Designing a minibinder against a Bacteroidota thioesterase

An isoleucine juts from a strand of the target, a thioesterase from Bacteroidota, offering a hydrophobic knob among charged side chains. A 63-residue minibinder is modelled around it. All structures and binding changes here are a computer model's predictions rather than experimental observations.

Target sequence: MTPEEIVEKMISKDSFSKWLNLDIISIKKGSCSLKTTITKEMSNGFNLSHGGICFSIADSCLAFAANSYGKISLTKSAEIKFIKMVNINDTITAKCHHSEIDKNNFNIDLINQNHEKIANFIGTVHFTNKVWS

Starting binder: NEDERQLKLLRRTFRRAAERGEGAPYQFEEGILSLKDNRFYFTSDKTKKTRRVTDAEVLRIVE

The knob is target Ile25, surrounded by binder Leu10, Tyr26, Phe28 and Val62. Along the binder's first helix, Thr13 hydrogen-bonds to the backbone of target Ile24, while Arg5, Arg12 and Arg20 form salt bridges with target Glu4, Glu8 and Asp23, respectively. Each trial makes replacements in the best binder so far, the working design, and is judged against it.

In the first trial, Glu2→Ala + Arg20→His is predicted to diminish binding sharply. Binder Glu2 only grazes target Lys28, whereas Arg20 pairs with target Asp23 and hydrogen-bonds to Asn21. Shorter, mostly neutral histidine probably cannot do the same, though the variant has no reliable placement to confirm this.

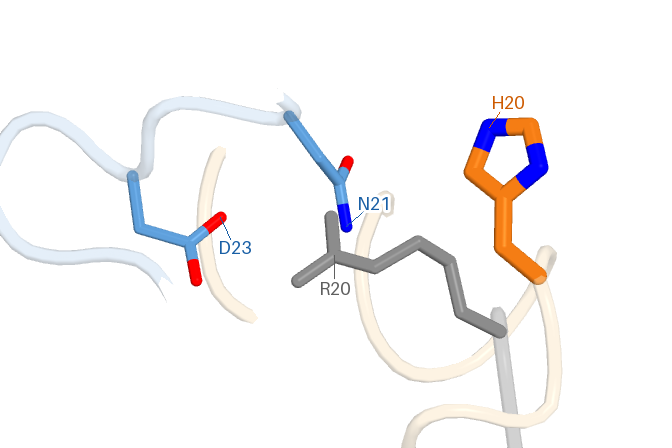
Arg20→His near target Asn21 and Asp23, with the old side chain gray, the new one orange and target residues blue. Throughout, dashed lines are the polar contacts of just the one model drawn; the text follows the consensus of the predictions, so the two can differ.

Leu9→Phe + Tyr26→Phe is predicted to boost binding. Binder Leu9 touches target Glu4 and Ile24; the larger phenylalanine also reaches Val7, Glu8 and Ile27, apparently filling the space between the target's helix and strand. Binder Phe26 keeps the tyrosine's packing but lacks its hydrogen bond to target Asp23, and binder Gln6 and Phe28 lose hydrogen bonds too. Better packing may outweigh these losses. Both replacements enter the working design.

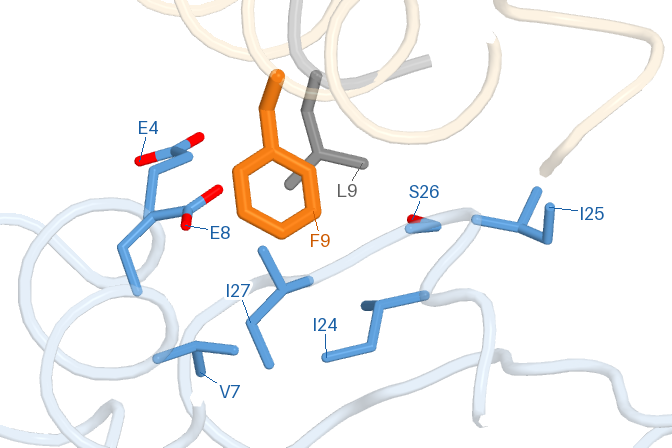
Leu9→Phe among target Glu4, Val7, Glu8, Ile24 and Ile27.

With Leu7→Ala + Glu29→Lys, predicted binding diminishes. Binder position 7 has no lasting contact before or after, and lysine at 29 rests against target His115 as glutamate does. The contacts leave the decline unexplained.

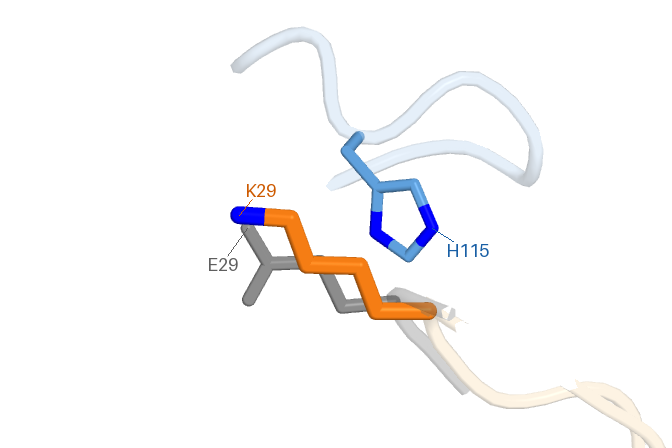
Glu29→Lys beside target His115.

Ala24→Gly + Glu29→Lys is also predicted to diminish binding. Binder loop position 24 stays off the target, while Lys29 now only brushes target His115. That looser contact could matter, as could glycine's flexibility.

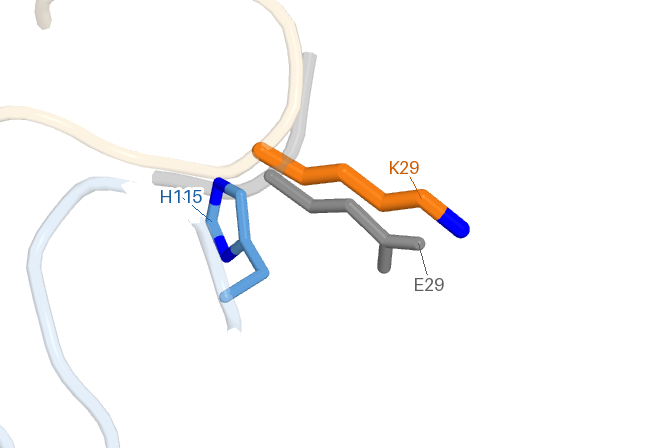
Target His115 and the Glu29→Lys replacement.

For Glu29→Lys + Val58→Ala, the prediction is again diminished binding. Binder Lys29 still meets target His115, and neither residue at 58 engages the target, but binder Thr13 loses its packing against target Ile24. Lysine is the common suspect across these three trials, although it is never tested alone.

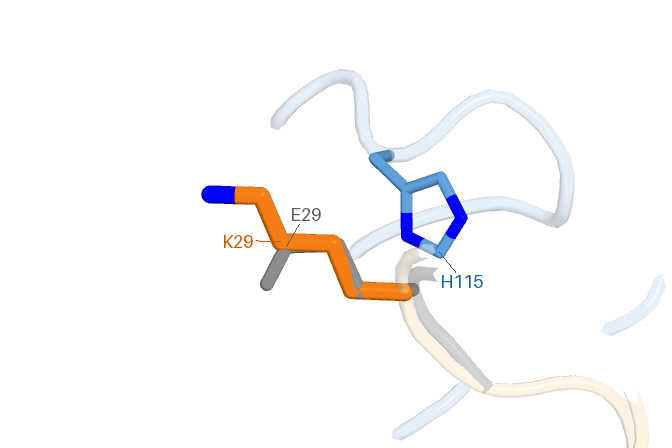
Glu29→Lys shown with target His115.

Ala17→Asn + Arg20→His is predicted to diminish binding greatly. Asparagine, like alanine, merely skims target Asp23. Histidine gives up the arginine's salt bridge to that aspartate and its contact with target Asn21. Binder Thr13 also loses its packing on target Ile24, and binder Glu22 loses a hydrogen bond to Asn21 gained in the second trial. The repeated setback with histidine suggests that position 20 needs reach and positive charge.

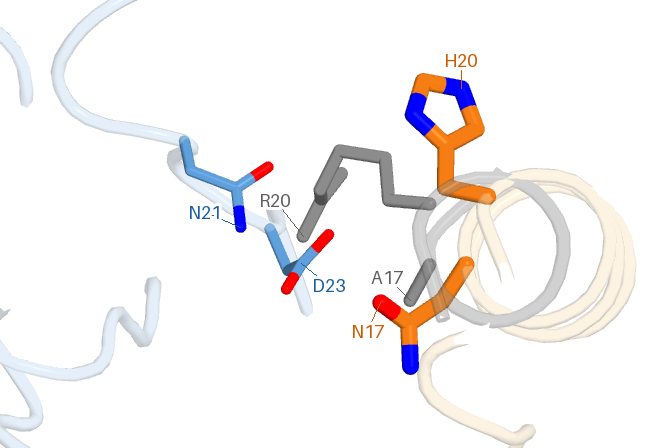
Ala17→Asn and Arg20→His near target Asn21 and Asp23.

Combining Arg20→Val + Glu29→Tyr sharply diminishes predicted binding. Tyrosine keeps the contact with target His115, but valine makes no lasting contact, and binder Thr13 and Glu22 suffer the same losses as in the previous trial. A short, nonpolar side chain cannot supply the salt bridge, which is the likelier cause.

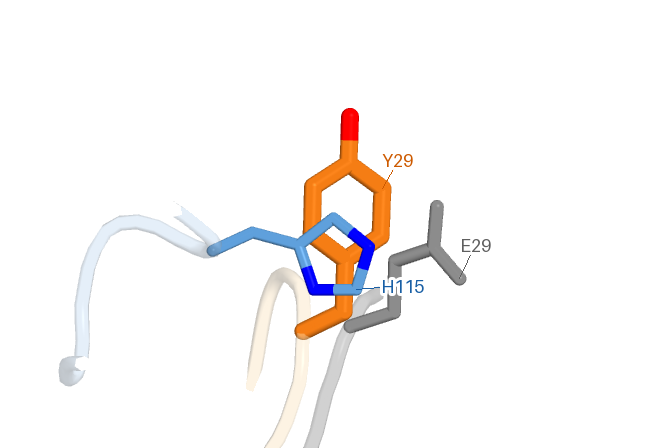
Glu29→Tyr beside target His115.

Leu10→Val + Arg12→Glu is expected to diminish binding. The shorter valine scarcely reaches target Ile25, and glutamate removes a salt bridge to target Glu8, whose charge it now shares. Binder Thr13 and Glu22 again lose the same contacts. Either replacement could be responsible.

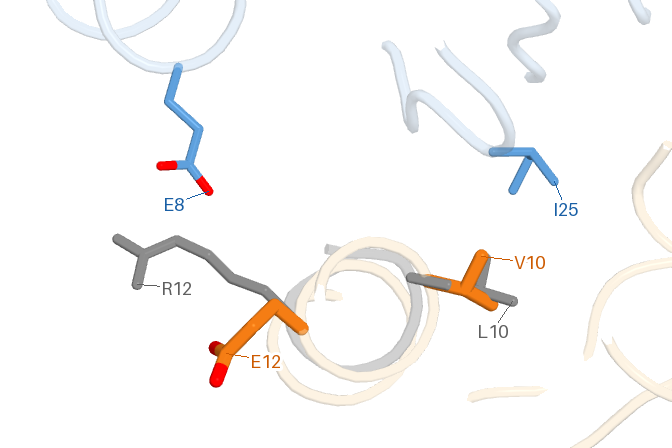
Leu10→Val and Arg12→Glu with target Ile25 and Glu8.

With Lys8→Ala + Ala17→Lys, the prediction is a boost in binding. Binder position 8 has no stable contact in either form. Lys17, however, lies against target Asp23 and forms a salt bridge that alanine cannot. Binder Arg12 also gains packing against target Glu8, while binder Glu22 loses its bond to target Asn21 and sits near the like-charged Asp23. The new charge pair plausibly helps, though its effect is not isolated. Both replacements are carried forward.

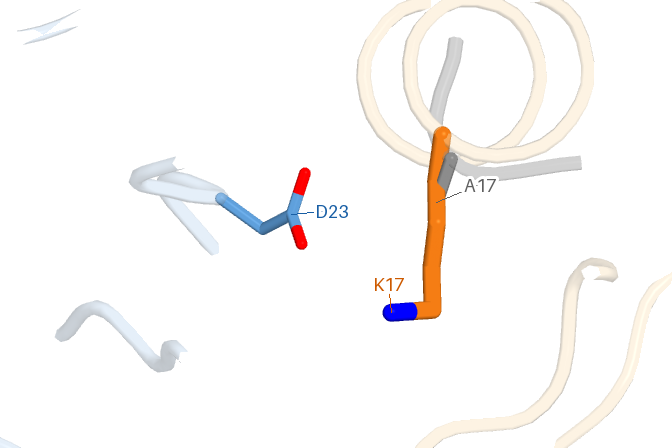
Ala17→Lys beside target Asp23.

Arg16→Ile + Glu63→Arg is predicted to diminish binding severely. In the working design, binder Arg16 forms a salt bridge with target Glu8, and Glu63 lightly touches target Lys95. The variant cannot be placed with confidence, so any explanation is tentative: isoleucine cannot keep the bridge, and arginine may bring positive charge toward the target's lysines.

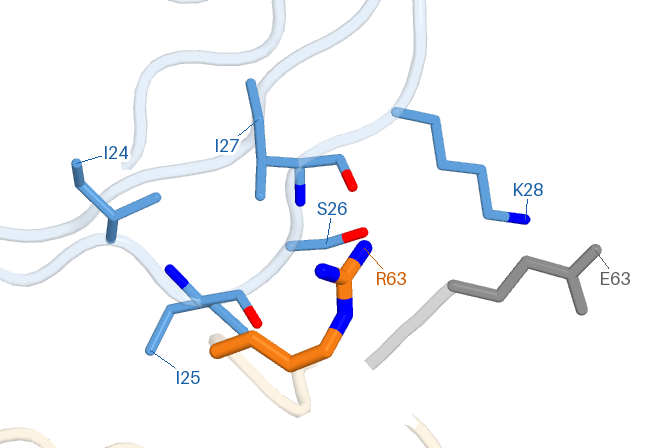
Glu63→Arg laid onto the working design's pose, with target Ile24 through Lys28.

Under Arg20→Tyr + Glu63→Gln, modelled binding diminishes. Glutamine remains at the fringe of target Lys95, while tyrosine loses the salt bridge to target Asp23, and binder Arg16 loses its own to target Glu8. Histidine, valine and tyrosine have now all accompanied declines at position 20, suggesting that bulk is no substitute for arginine's charge.

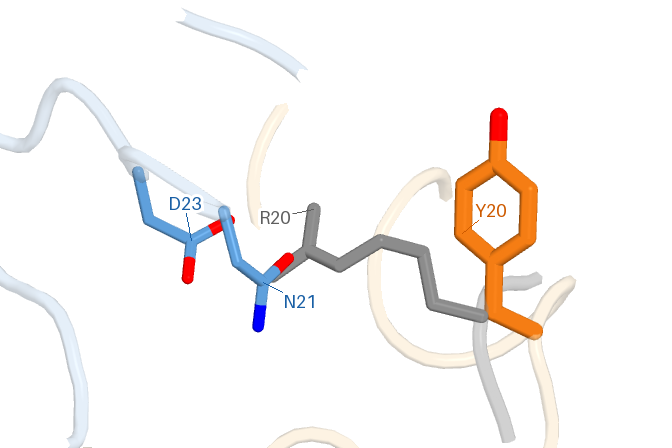
Arg20→Tyr near target Asn21 and Asp23.

Thr13→Ile + Phe26→Glu is predicted to diminish binding greatly. No dependable bound arrangement emerges, but the old contacts offer clues. Isoleucine lacks the hydroxyl that threonine can offer the backbone of target Ile24. Glutamate replaces a ring lying against target Asp23, Ile25 and Lys35, and would put negative charge near that aspartate.

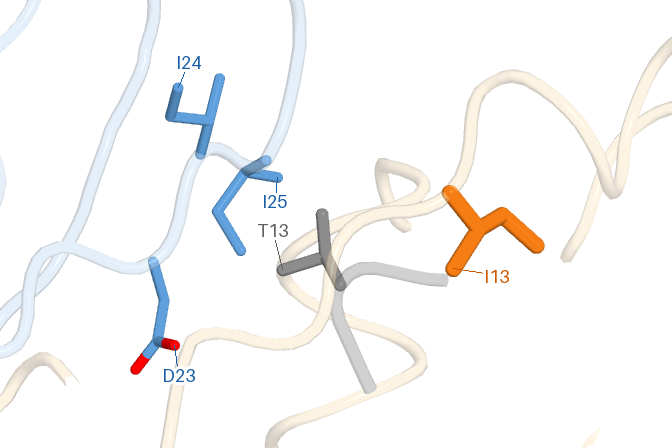
Thr13→Ile laid onto the working design's pose, with target Asp23, Ile24 and Ile25.

Gln6→Arg + Arg12→Ser leaves predicted binding essentially unchanged. Where glutamine only grazes target Lys28, arginine presses against it, bringing like charges together. Serine gives up the salt bridge to target Glu8. Meanwhile, binder Arg5 gains packing on target Glu4, and binder Glu63 pairs with target Lys28. Gains and losses may cancel, and the working design stays as it is.

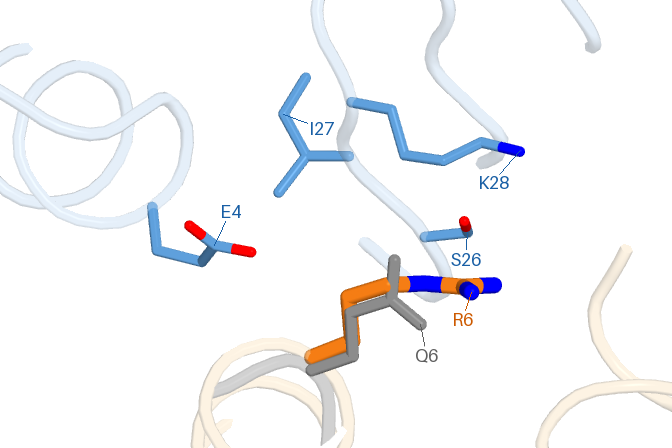
Gln6→Arg with target Glu4, Ser26, Ile27 and Lys28.

For Thr13→Val + Val62→Trp, binding is predicted to diminish steeply. The variant's position on the target is uncertain. Valine has nearly threonine's shape but no hydroxyl for the backbone of target Ile24, and tryptophan may be too large for the spot binder Val62 occupies against target Ile25. Their effects cannot be separated.

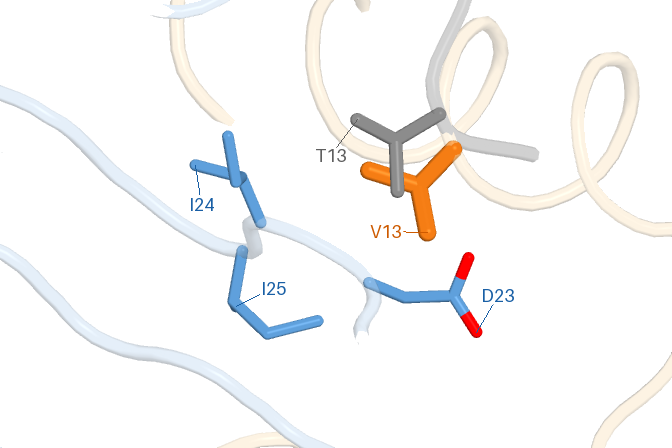
Thr13→Val near target Asp23, Ile24 and Ile25.

Leu10→Tyr + Glu29→Asp likewise greatly diminishes predicted binding, leaving no trustworthy complex to inspect. Tyrosine might crowd target Ile25, where leucine fits. Aspartate shortens a binder residue that here both leans on target His115 and makes a backbone hydrogen bond to it, which could unsettle that loop.

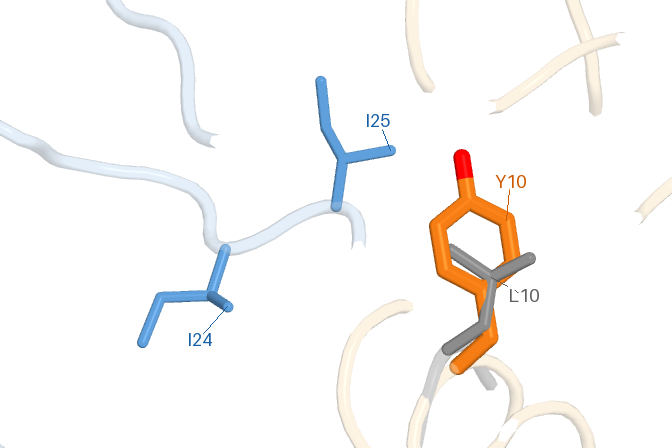
Leu10→Tyr beside target Ile24 and Ile25.

Ala24→Gly + Pro25→Tyr is predicted to boost binding. Neither binder position holds a steady contact before or after. Binder Glu22 regains its hydrogen bond to target Asn21, while Lys17 loses both its packing and its salt bridge with target Asp23. These contacts do not explain the gain; perhaps adding glycine and removing proline lets the binder's loop and strand settle differently. Both replacements are kept, including the glycine that earlier accompanied a decline alongside Lys29.

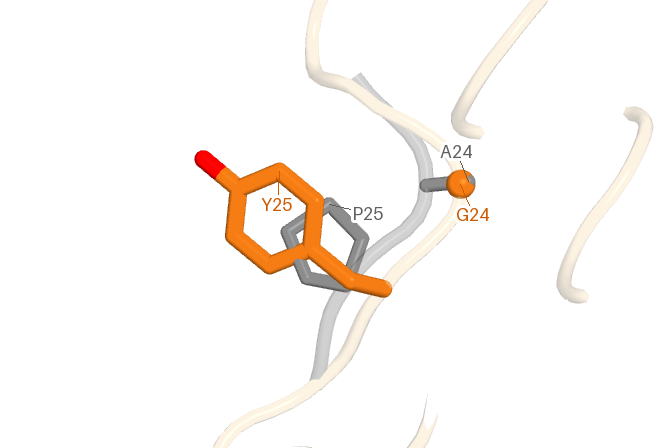
Ala24→Gly and Pro25→Tyr, with no target residue close enough to draw.

With Phe26→Ile + Glu29→Pro, computed binding diminishes. Isoleucine still meets target Asp23, Ile25 and Lys35, and proline still meets His115. Binder Thr13, Arg16 and Lys17 even gain packing against target Ile24, Ile11 and Asp23, respectively. The contacts alone give no reason for the decline, though a flat ring may fit better at 26, or proline may strain the loop.

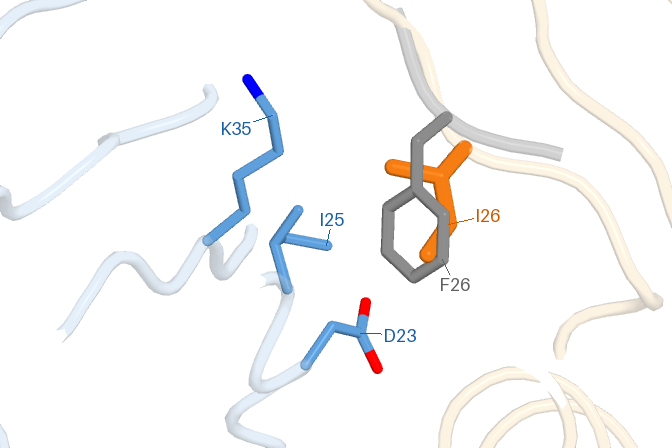
Phe26→Ile with target Asp23, Ile25 and Lys35.

The best design overall carries Lys8→Ala + Leu9→Phe + Ala17→Lys + Ala24→Gly + Pro25→Tyr + Tyr26→Phe. Together these are predicted to boost binding greatly over the start, and the interface is modelled with confidence.

Final binder: NEDERQLAFLRRTFRRKAERGEGGYFQFEEGILSLKDNRFYFTSDKTKKTRRVTDAEVLRIVE

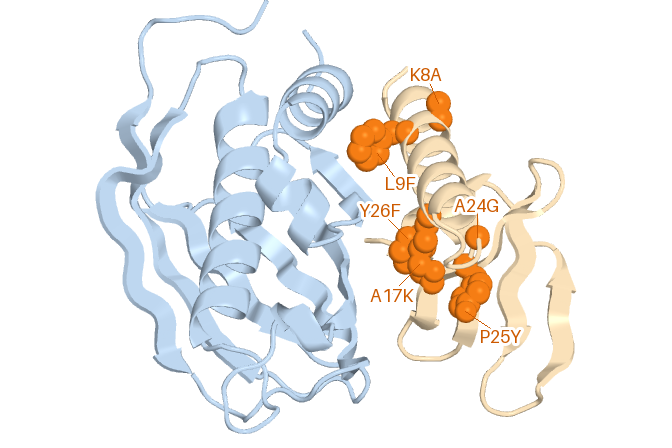
The whole final complex, with the target pale blue, the binder pale orange and side chains that differ from the start as orange spheres.

Against this target, the predictions favor a closely fitted hydrophobic center: binder Phe9 between the target's helix and strand, and binder Leu10, Phe26, Phe28 and Val62 around target Ile25. They also favor threonine at 13, bonded to the backbone of target Ile24, and arginine at 20, paired with target Asp23. Binder arginines at 5, 12 and 16 complement target Glu4 and Glu8, although Arg12 appears dispensable in at least one combination. At the binder's edge, the preference is for glutamate at 29, beside target His115, and the pair Gly24 and Tyr25.

Since replacements always come in pairs, advice on single positions is an inference. With that limit, the predictions argue against removing the binder's positive charge at 16 or 20, reversing it at 12, losing the hydroxyl at 13 or the ring at 26, resizing Leu10, enlarging Val62, and putting lysine at 29.